# Side-chain changes in a minibinder against a DUF4256 domain-containing protein

The target was the DUF4256 domain-containing protein from Haploplasma modicum.

Target sequence: MEKYNELLNLLEKRFKENANRHKNVKWETIYNKINNDSTLKILANMEKTGGEPDLVIINERFAYVDLVKESPSHRRSLCYDDLALEKRKLNKPNGSALALSLKLGLTLLNEEEYKLVQNIEKIDEKTSSWLNTPKDIRTLNGAIFGERRFNHVFISANGAESYYASRGFRTIYYL

Starting binder sequence: MKEEIEKELKEVAMKVLKKLGFSFDDEKALSDVEVNENGFVQARFWFLNEKAVISVEIEALYEDGKIYIDEIIVHSFEGV

Computed backbone of the complex, before any changes:
């Protein structure tokens, strides 16, 4: 409880400074849902890795999403998952987006969630984010990612093993 | 060195687009270039024209001051 007071204060400040993200939801409602050790550990993981999590409403559900404008460098230069990482013998990236999200206790945004979030905040104007990829695409060795270029949101695909300096990930945690 | 690689690969991208018959505005181009410690280069360039957003992806090896292009992929997204 007390070990997360700094995180709770930060989340409250961010929540109140960004009212456009939350519709008419009151902080007290969110506080009561997140003030437990298991949830706060997950939100701390999002914060300490530079996600800058904040509350959004997606399909009438409360969710914390990584809303940092551009993912930091340690969340980028990644391929999609560890299977793709292992398959690369040369020029390996330092890790994979899916594996890192799972280590944090989190999941990647999917395509629908990403588009909804992009209607709330303009994110990934310089970076891009691997998205939770449907199995039928992944079995064909692909993965999907999202970005905003020229103020337009693009959902595109690369081989799962590809990586770029701008290619990172964003996570979501439903309450 | 990354900046020089970016310049050279952008020129390659523009030459490819010209050969494919695309018009584009190179002043509004965006780029994302990564060079790792082993000289592997992955580059993406974004261009605009009246009808489309065009991206060019390039994979290459930078070795001994030279660039060896391995793959070029062009995407066009019309209706933007």
């Amino acid at each position: 409880m007390e070990k997360y007071n700094e995180l709770l204060n930060l989340l409250e400040k961010r929540f109140k400074e960004n009212a456009n993200r939350h519709k008419n939801v009151k902080w007290e409602t969110i506080y009561n849902k997140i003030n437990n050790d298991s949830t706060l550990k997950i939100l701390a993981n999002m914060e300490k890795t530079g996600g800058e999590p904040d509350l959004v409403i997606i399909n009438e559900r409360f969710a914390y999403v990584d809303l940092v404008k551009e993912s930091p460098s340690h969340r980028r230069s990644l391929c999609y998952d560890d299977l793709a990482l292992e398959k690369r013998k040369l020029n390996k990236p330092n890790g994979s987006a899916l594996a890192l999200s799972l280590k944090l206790g989190l999941t990647l945004l999917n395509e629908e969630e990403y588009k909804l979030v992009q209607n709330i905040e303009k994110i990934d104007e310089k970076t891009s984010s691997w998205l939770n990829t449907p199995k039928d695409i992944r079995t064909l060795n692909g993965a999907i990612f999202g970005e905003r270029r020229f103020n337009h949101v693009f959902i595109s695909a690369n081989g799962a093993e590809s990586y770029y300096a701008s290619r990172g990930f964003r996570t979501i945690y439903y309450l | 060195m990354k900046e020089e690689i970016e310049k050279e690969l952008k020129e390659v991208a523009m030459k490819v687009l010209k050969k494919l018959g695309f018009s584009f505005d190179d002043e509004k181009a965006l780029s994302d270039v990564e060079v790792n410690e082993n000289g592997f280069v992955q580059a993406r360039f974004w261009f605009l024209n009246e009808k489309a957003v065009i991206s060019v992806e390039i994979e290459a090896l930078y070795e001994d001051g030279k660039i060896y292009i391995d793959e070029i992929i062009v995407h066009s997204f019309e209706g933007v």

All structures were computed, and each effect was inferred by comparing predicted interfaces rather than measured.

## The binder's first and second strands

In round 1, the prediction was that D32K weakened binding relative to the starting design. The change reversed a charge on the binder's first strand. Neither version could be placed reliably on the target, so no contact explained the decline, and Asp32 was retained.

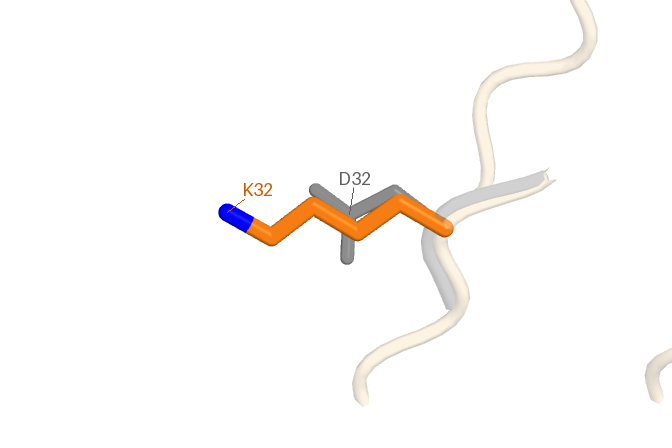
D32K, with the earlier binder superimposed on the new pose, the old side chain in gray and the new in orange; target residues, elsewhere blue, were too distant to draw. Throughout, dashed lines are the polar contacts of just the one model drawn; the discussion ignores those that don't recur across predictions.

In round 2, the binder with F40Y was predicted to be comparable to the running best. The change added a hydroxyl to an aromatic ring on the second strand, but the binding mode remained uncertain, and it was not kept.

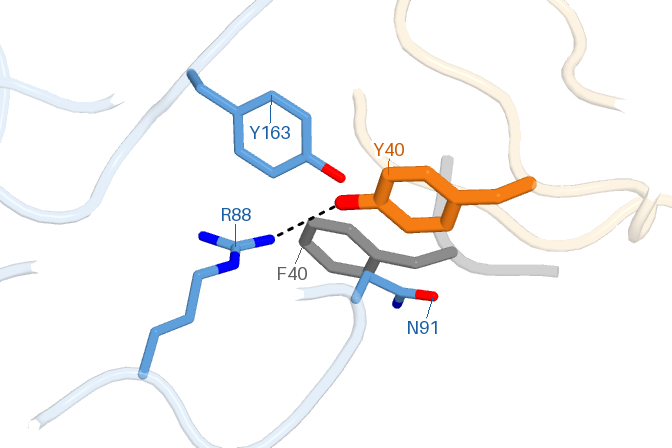
F40Y, with target residues Arg88, Asn91 and Tyr163.

Once N36D was introduced in round 3, the binder was predicted to hold the target more loosely. A neutral amide on the first strand became a carboxylate. Without a dependable model of either complex, the cause was unclear, and the starting design remained the running best.

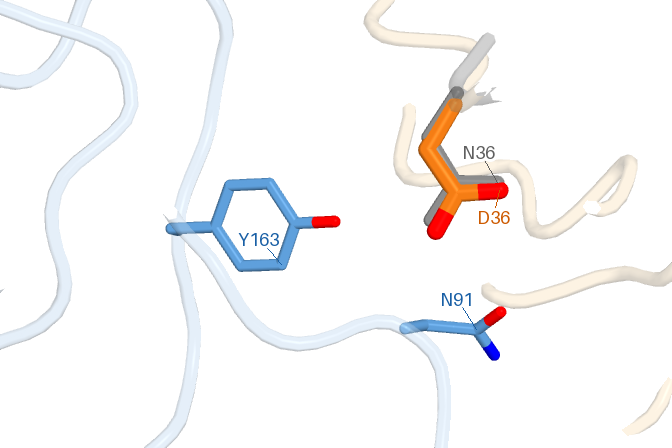
N36D, with target residues Asn91 and Tyr163.

In round 4, R44N amounted to a predicted downgrade in binding. Replacing this long, positive side chain on the second strand with a short, neutral one left the binder's placement unresolved, and the change was dropped.

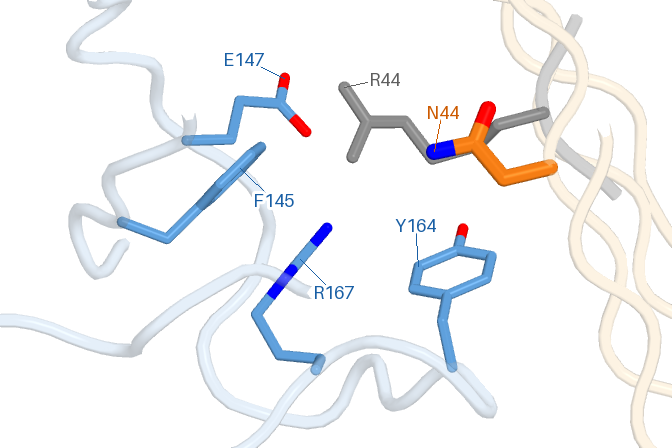
R44N, with target residues Phe145, Glu147, Tyr164 and Arg167.

In round 5, the prediction was that R44E strengthened binding greatly. The binder now had a defined pose, in which its Glu44 formed a salt bridge with target Arg167, hydrogen-bonded to target Ser166 and rested against target Tyr164. Because asparagine had done worse than arginine here, the gain probably depended on adding the carboxylate, beyond simply removing a positive charge. The like charge of nearby target Glu147 was apparently tolerated. This variant became the running best.

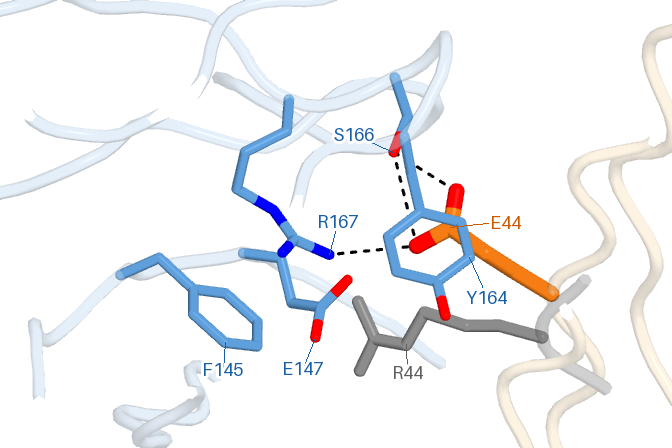
R44E, with target residues Phe145, Glu147, Tyr164, Ser166 and Arg167.

## The target's aromatic surfaces at Phe150 and Tyr163

In round 6, the binder with L48F was a far weaker predicted hit than the running best. Leu48, on the binder's second strand, had lain against target Phe150, whereas the variant had no reliable placement. Two phenylalanines can pack well together, but the larger, rigid ring may not have fitted here. Leu48 was retained.

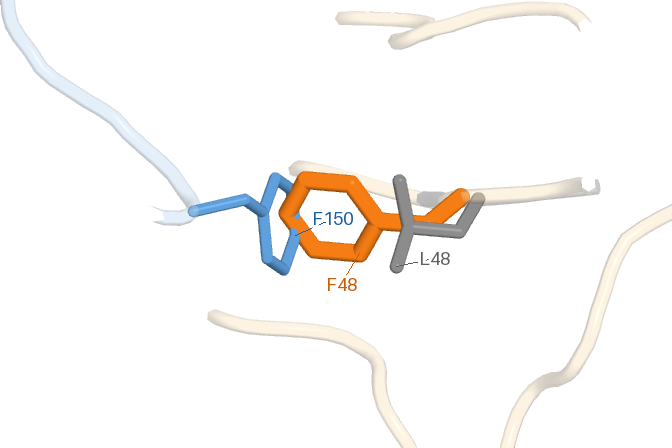
L48F, superimposed on the earlier design's pose, with target residue Phe150.

Once F40P+V53Q+I73V was introduced in round 7, the binder was expected to bind far more loosely. Binder Phe40 had contacted target Asn91 and Tyr163, binder Val53 had sat against target Phe150 and Phe154, and binder Ile73 had only grazed target Asn158 and Tyr164. The variant lacked a trustworthy pose. Proline could have disrupted the second strand, and glutamine may have been too polar for the two target rings, but the effects could not be separated. None of the changes was kept.

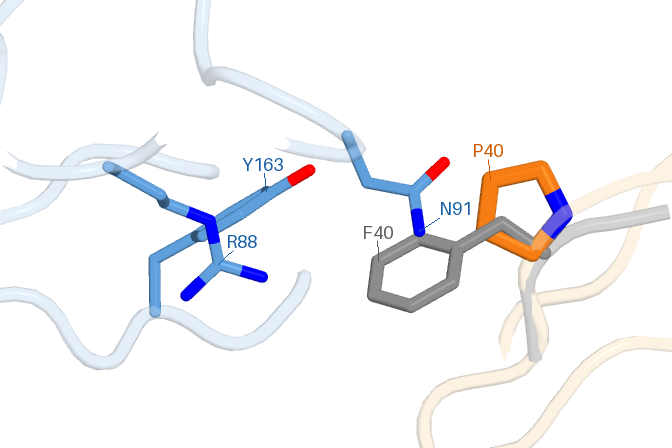
F40P, superimposed on the earlier design's pose, with target residues Arg88, Asn91 and Tyr163.

In round 8, L48K represented a large upgrade in predicted binding. Binder Lys48 lay against target Phe150, as leucine had, while a hydrogen bond from binder His75 to the backbone of target Ala157 was lost. These contacts did not explain the gain. One possibility was that lysine's flexible chain and terminal charge suited the target ring better than either leucine or phenylalanine did. L48K was carried forward with R44E.

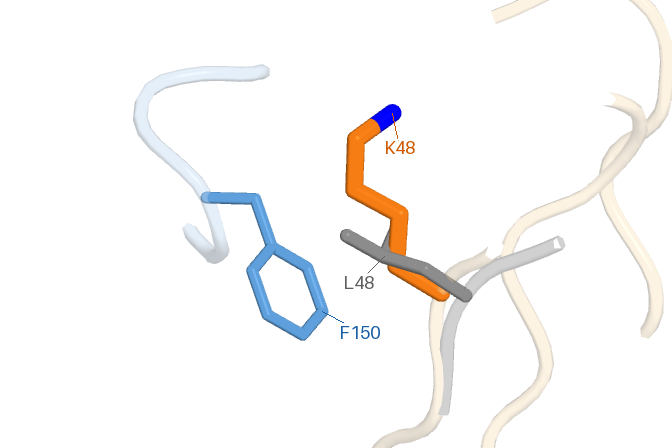
L48K, with target residue Phe150.

In round 9, the prediction was that W46Y weakened binding severely. Trp46, on the binder's second strand, had spanned target Glu147, Arg149, Phe150 and Phe154, and with tyrosine the complex was no longer well defined. A single ring probably could not cover the surface reached by the broader indole, so Trp46 stayed.

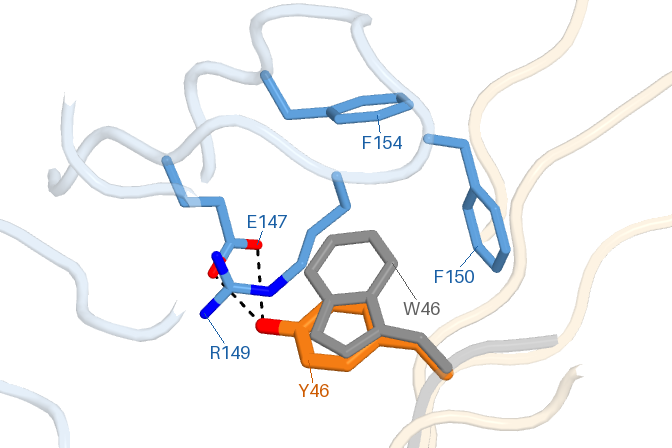
W46Y, with target residues Glu147, Arg149, Phe150 and Phe154.

## The flanks at target Arg88 and His152

In round 10, the binder with E34F+F40Y+I54A was a stronger predicted hit than the running best. Binder Phe34 contacted target Ala165 as glutamate had, offering a less polar partner for its methyl group. Binder Tyr40 preserved the packing with target Asn91 and Tyr163 and added a hydrogen bond to target Arg88. Binder position 54 made no consistent target contact in either form.

Elsewhere, binder Gln42 gained a hydrogen bond to the backbone of target Ala165, and binder His75 regained its bond to the backbone of target Ala157. No single change could be credited, since F40Y had been tested alone only in the poorly placed starting design, where it made little difference. All three entered the running best.

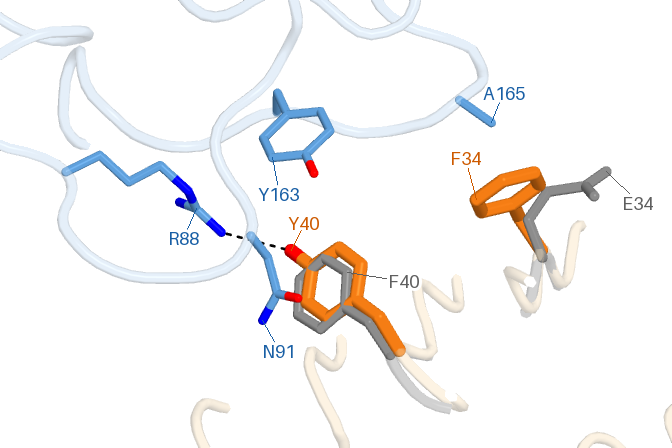
F40Y and E34F, with target residues Arg88, Asn91, Tyr163 and Ala165.

Once V80W was introduced in round 11, the binder was predicted to bind about as before. Its terminal Val80 had touched target His152 and Phe154, whereas tryptophan touched only His152. The extra bulk brought no evident benefit and was not adopted.

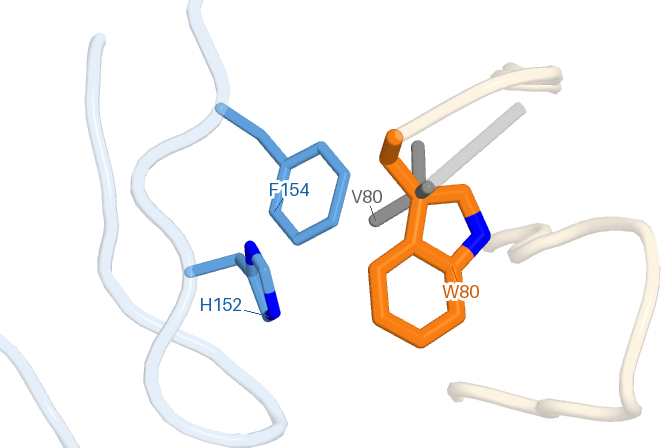
V80W, with target residues His152 and Phe154.

In round 12, A43S+F77M+V80N amounted to a large predicted downgrade. Binder Ala43 had made only marginal contact with target Tyr164, binder Phe77 had packed against target Phe154, and binder Val80 had met target His152 and Phe154. The variant could not be positioned with confidence and was discarded. Poorer nonpolar packing around target Phe154 was a plausible cause, although none of these changes was tested alone.

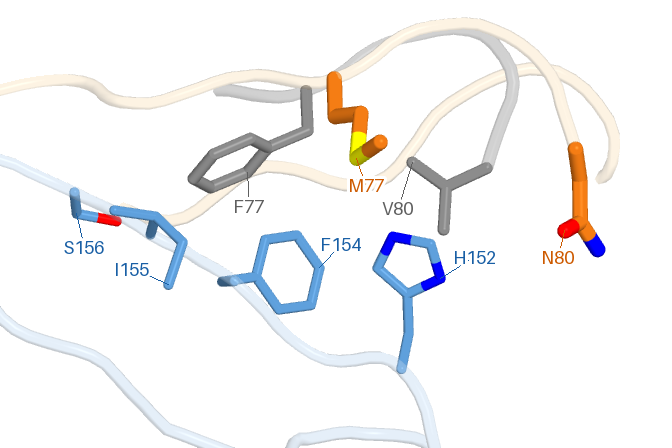
F77M and V80N, with target residues His152, Phe154, Ile155 and Ser156.

In round 13, the prediction was that F34E+Y40Q+E59K weakened binding sharply. In the running best, binder Phe34 had contacted target Ala165, and binder Tyr40 had lain against target Asn91 and Tyr163. Target Arg88 had been held by both a hydrogen bond with binder Tyr40 and a salt bridge with binder Glu59. The variant had no dependable pose, possibly because both partners of that arginine were replaced together, and it was set aside.

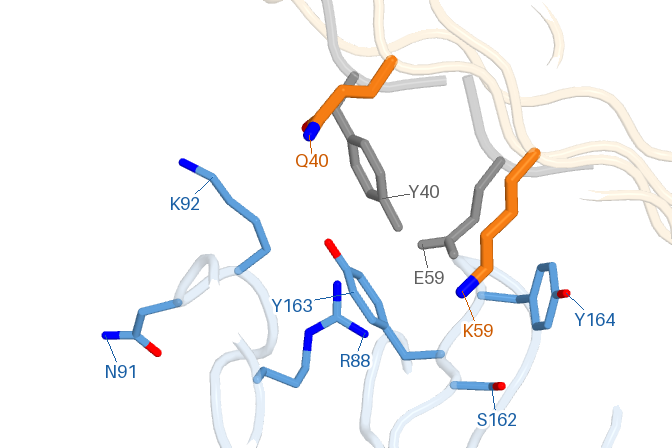
Y40Q and E59K, with target residues Arg88, Asn91, Lys92, Ser162, Tyr163 and Tyr164.

## The binder's termini and third strand

In round 14, the binder with M1G was computed to be a comparable hit to the running best. Neither methionine nor glycine at the binder's amino terminus made lasting contact with the target, which probably explained the indifference. Met1 was retained.

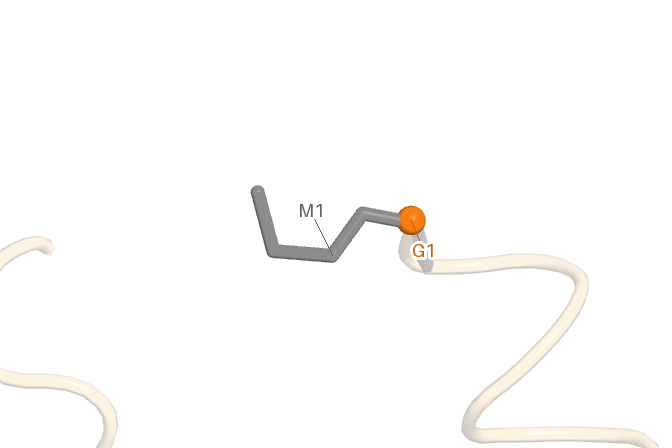
M1G, with no target residue near enough to draw.

Once E63K was introduced in round 15, modelled binding stayed much the same. This position on the binder's third strand did not engage the target steadily with either charge, so the reversal apparently had no pairing to disturb. The change was not kept.

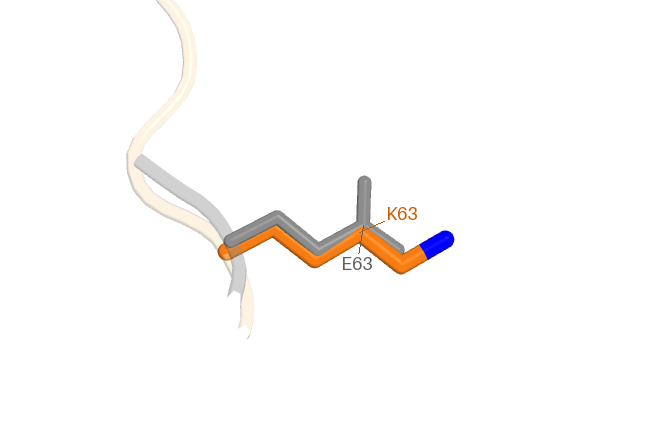
E63K, with no target residue close enough to be shown.

In round 16, G79L could be regarded as neutral for predicted binding. Binder Gly79 had made no persistent target contact. Leucine brushed target His152, while neighbouring binder Val80 lost its packing with target His152 and Phe154. Together with V80W, this suggested that the precise contacts of the tail mattered little. The running best was unchanged.

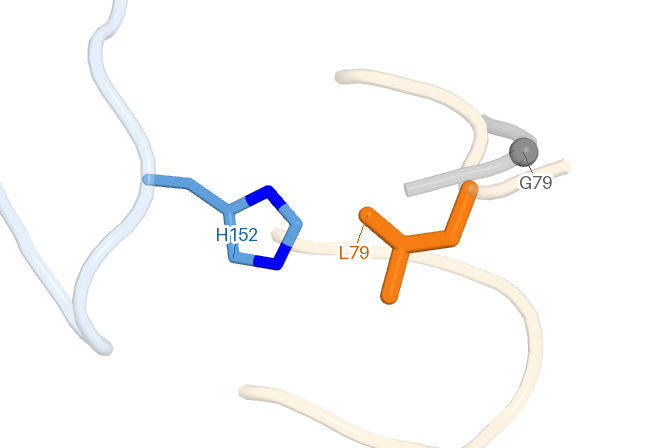
G79L, with target residue His152.

In round 17, the prediction was that E59K weakened binding greatly. Glu59, on the binder's third strand, had formed a salt bridge with target Arg88, and the lysine variant had no reliable placement. The reversal probably replaced attraction with repulsion. It was sufficient by itself for a large decline like that in round 13, although this did not show that the other changes in that round were harmless. Glu59 was retained.

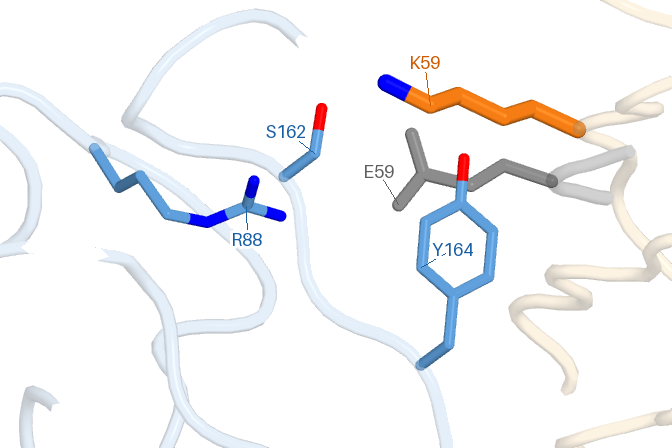
E59K, with target residues Arg88, Ser162 and Tyr164.

## The interface as a whole

The best design overall came from round 10 and carried E34F+F40Y+R44E+L48K+I54A. It was predicted to bind far better than the starting design, through a confidently modelled interface.

Final binder sequence: MKEEIEKELKEVAMKVLKKLGFSFDDEKALSDVFVNENGYVQAEFWFKNEKAVASVEIEALYEDGKIYIDEIIVHSFEGV

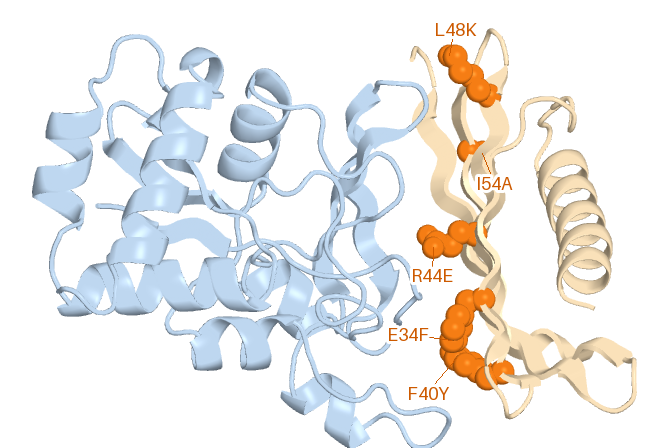
The final complex, with the target in pale blue, the binder in pale orange and the side chains that differ from the start as orange spheres.

The predictions favored a binder sheet that presented acidic side chains to two target arginines. Binder Glu44 and Glu57 paired with target Arg167, and binder Glu59 paired with target Arg88. Single changes supported the roles of Glu44 and Glu59. The role of Glu57 rested on the modelled structure alone, as did the hydrogen bonds from binder Gln42 and His75 to the target backbone.

Around target Phe150 and Phe154, the predictions favored a broad tryptophan at binder position 46 and a flexible lysine at 48, accompanied by nonpolar Val53 and Phe77. On the other flank, binder Tyr40 combined ring packing against target Tyr163 with a hydrogen bond to target Arg88, and binder Phe34 covered target Ala165. Support for binder positions 34, 40, 53 and 77 came only from combined changes.

The choices to avoid in the binder, by these predictions, were arginine or asparagine at 44, tyrosine at 46, phenylalanine at 48 and lysine at 59, along with combinations that stripped aromatic or nonpolar side chains from the contact face. The changes at binder positions 1 and 63, and added bulk at 79 or 80, offered no predicted gain.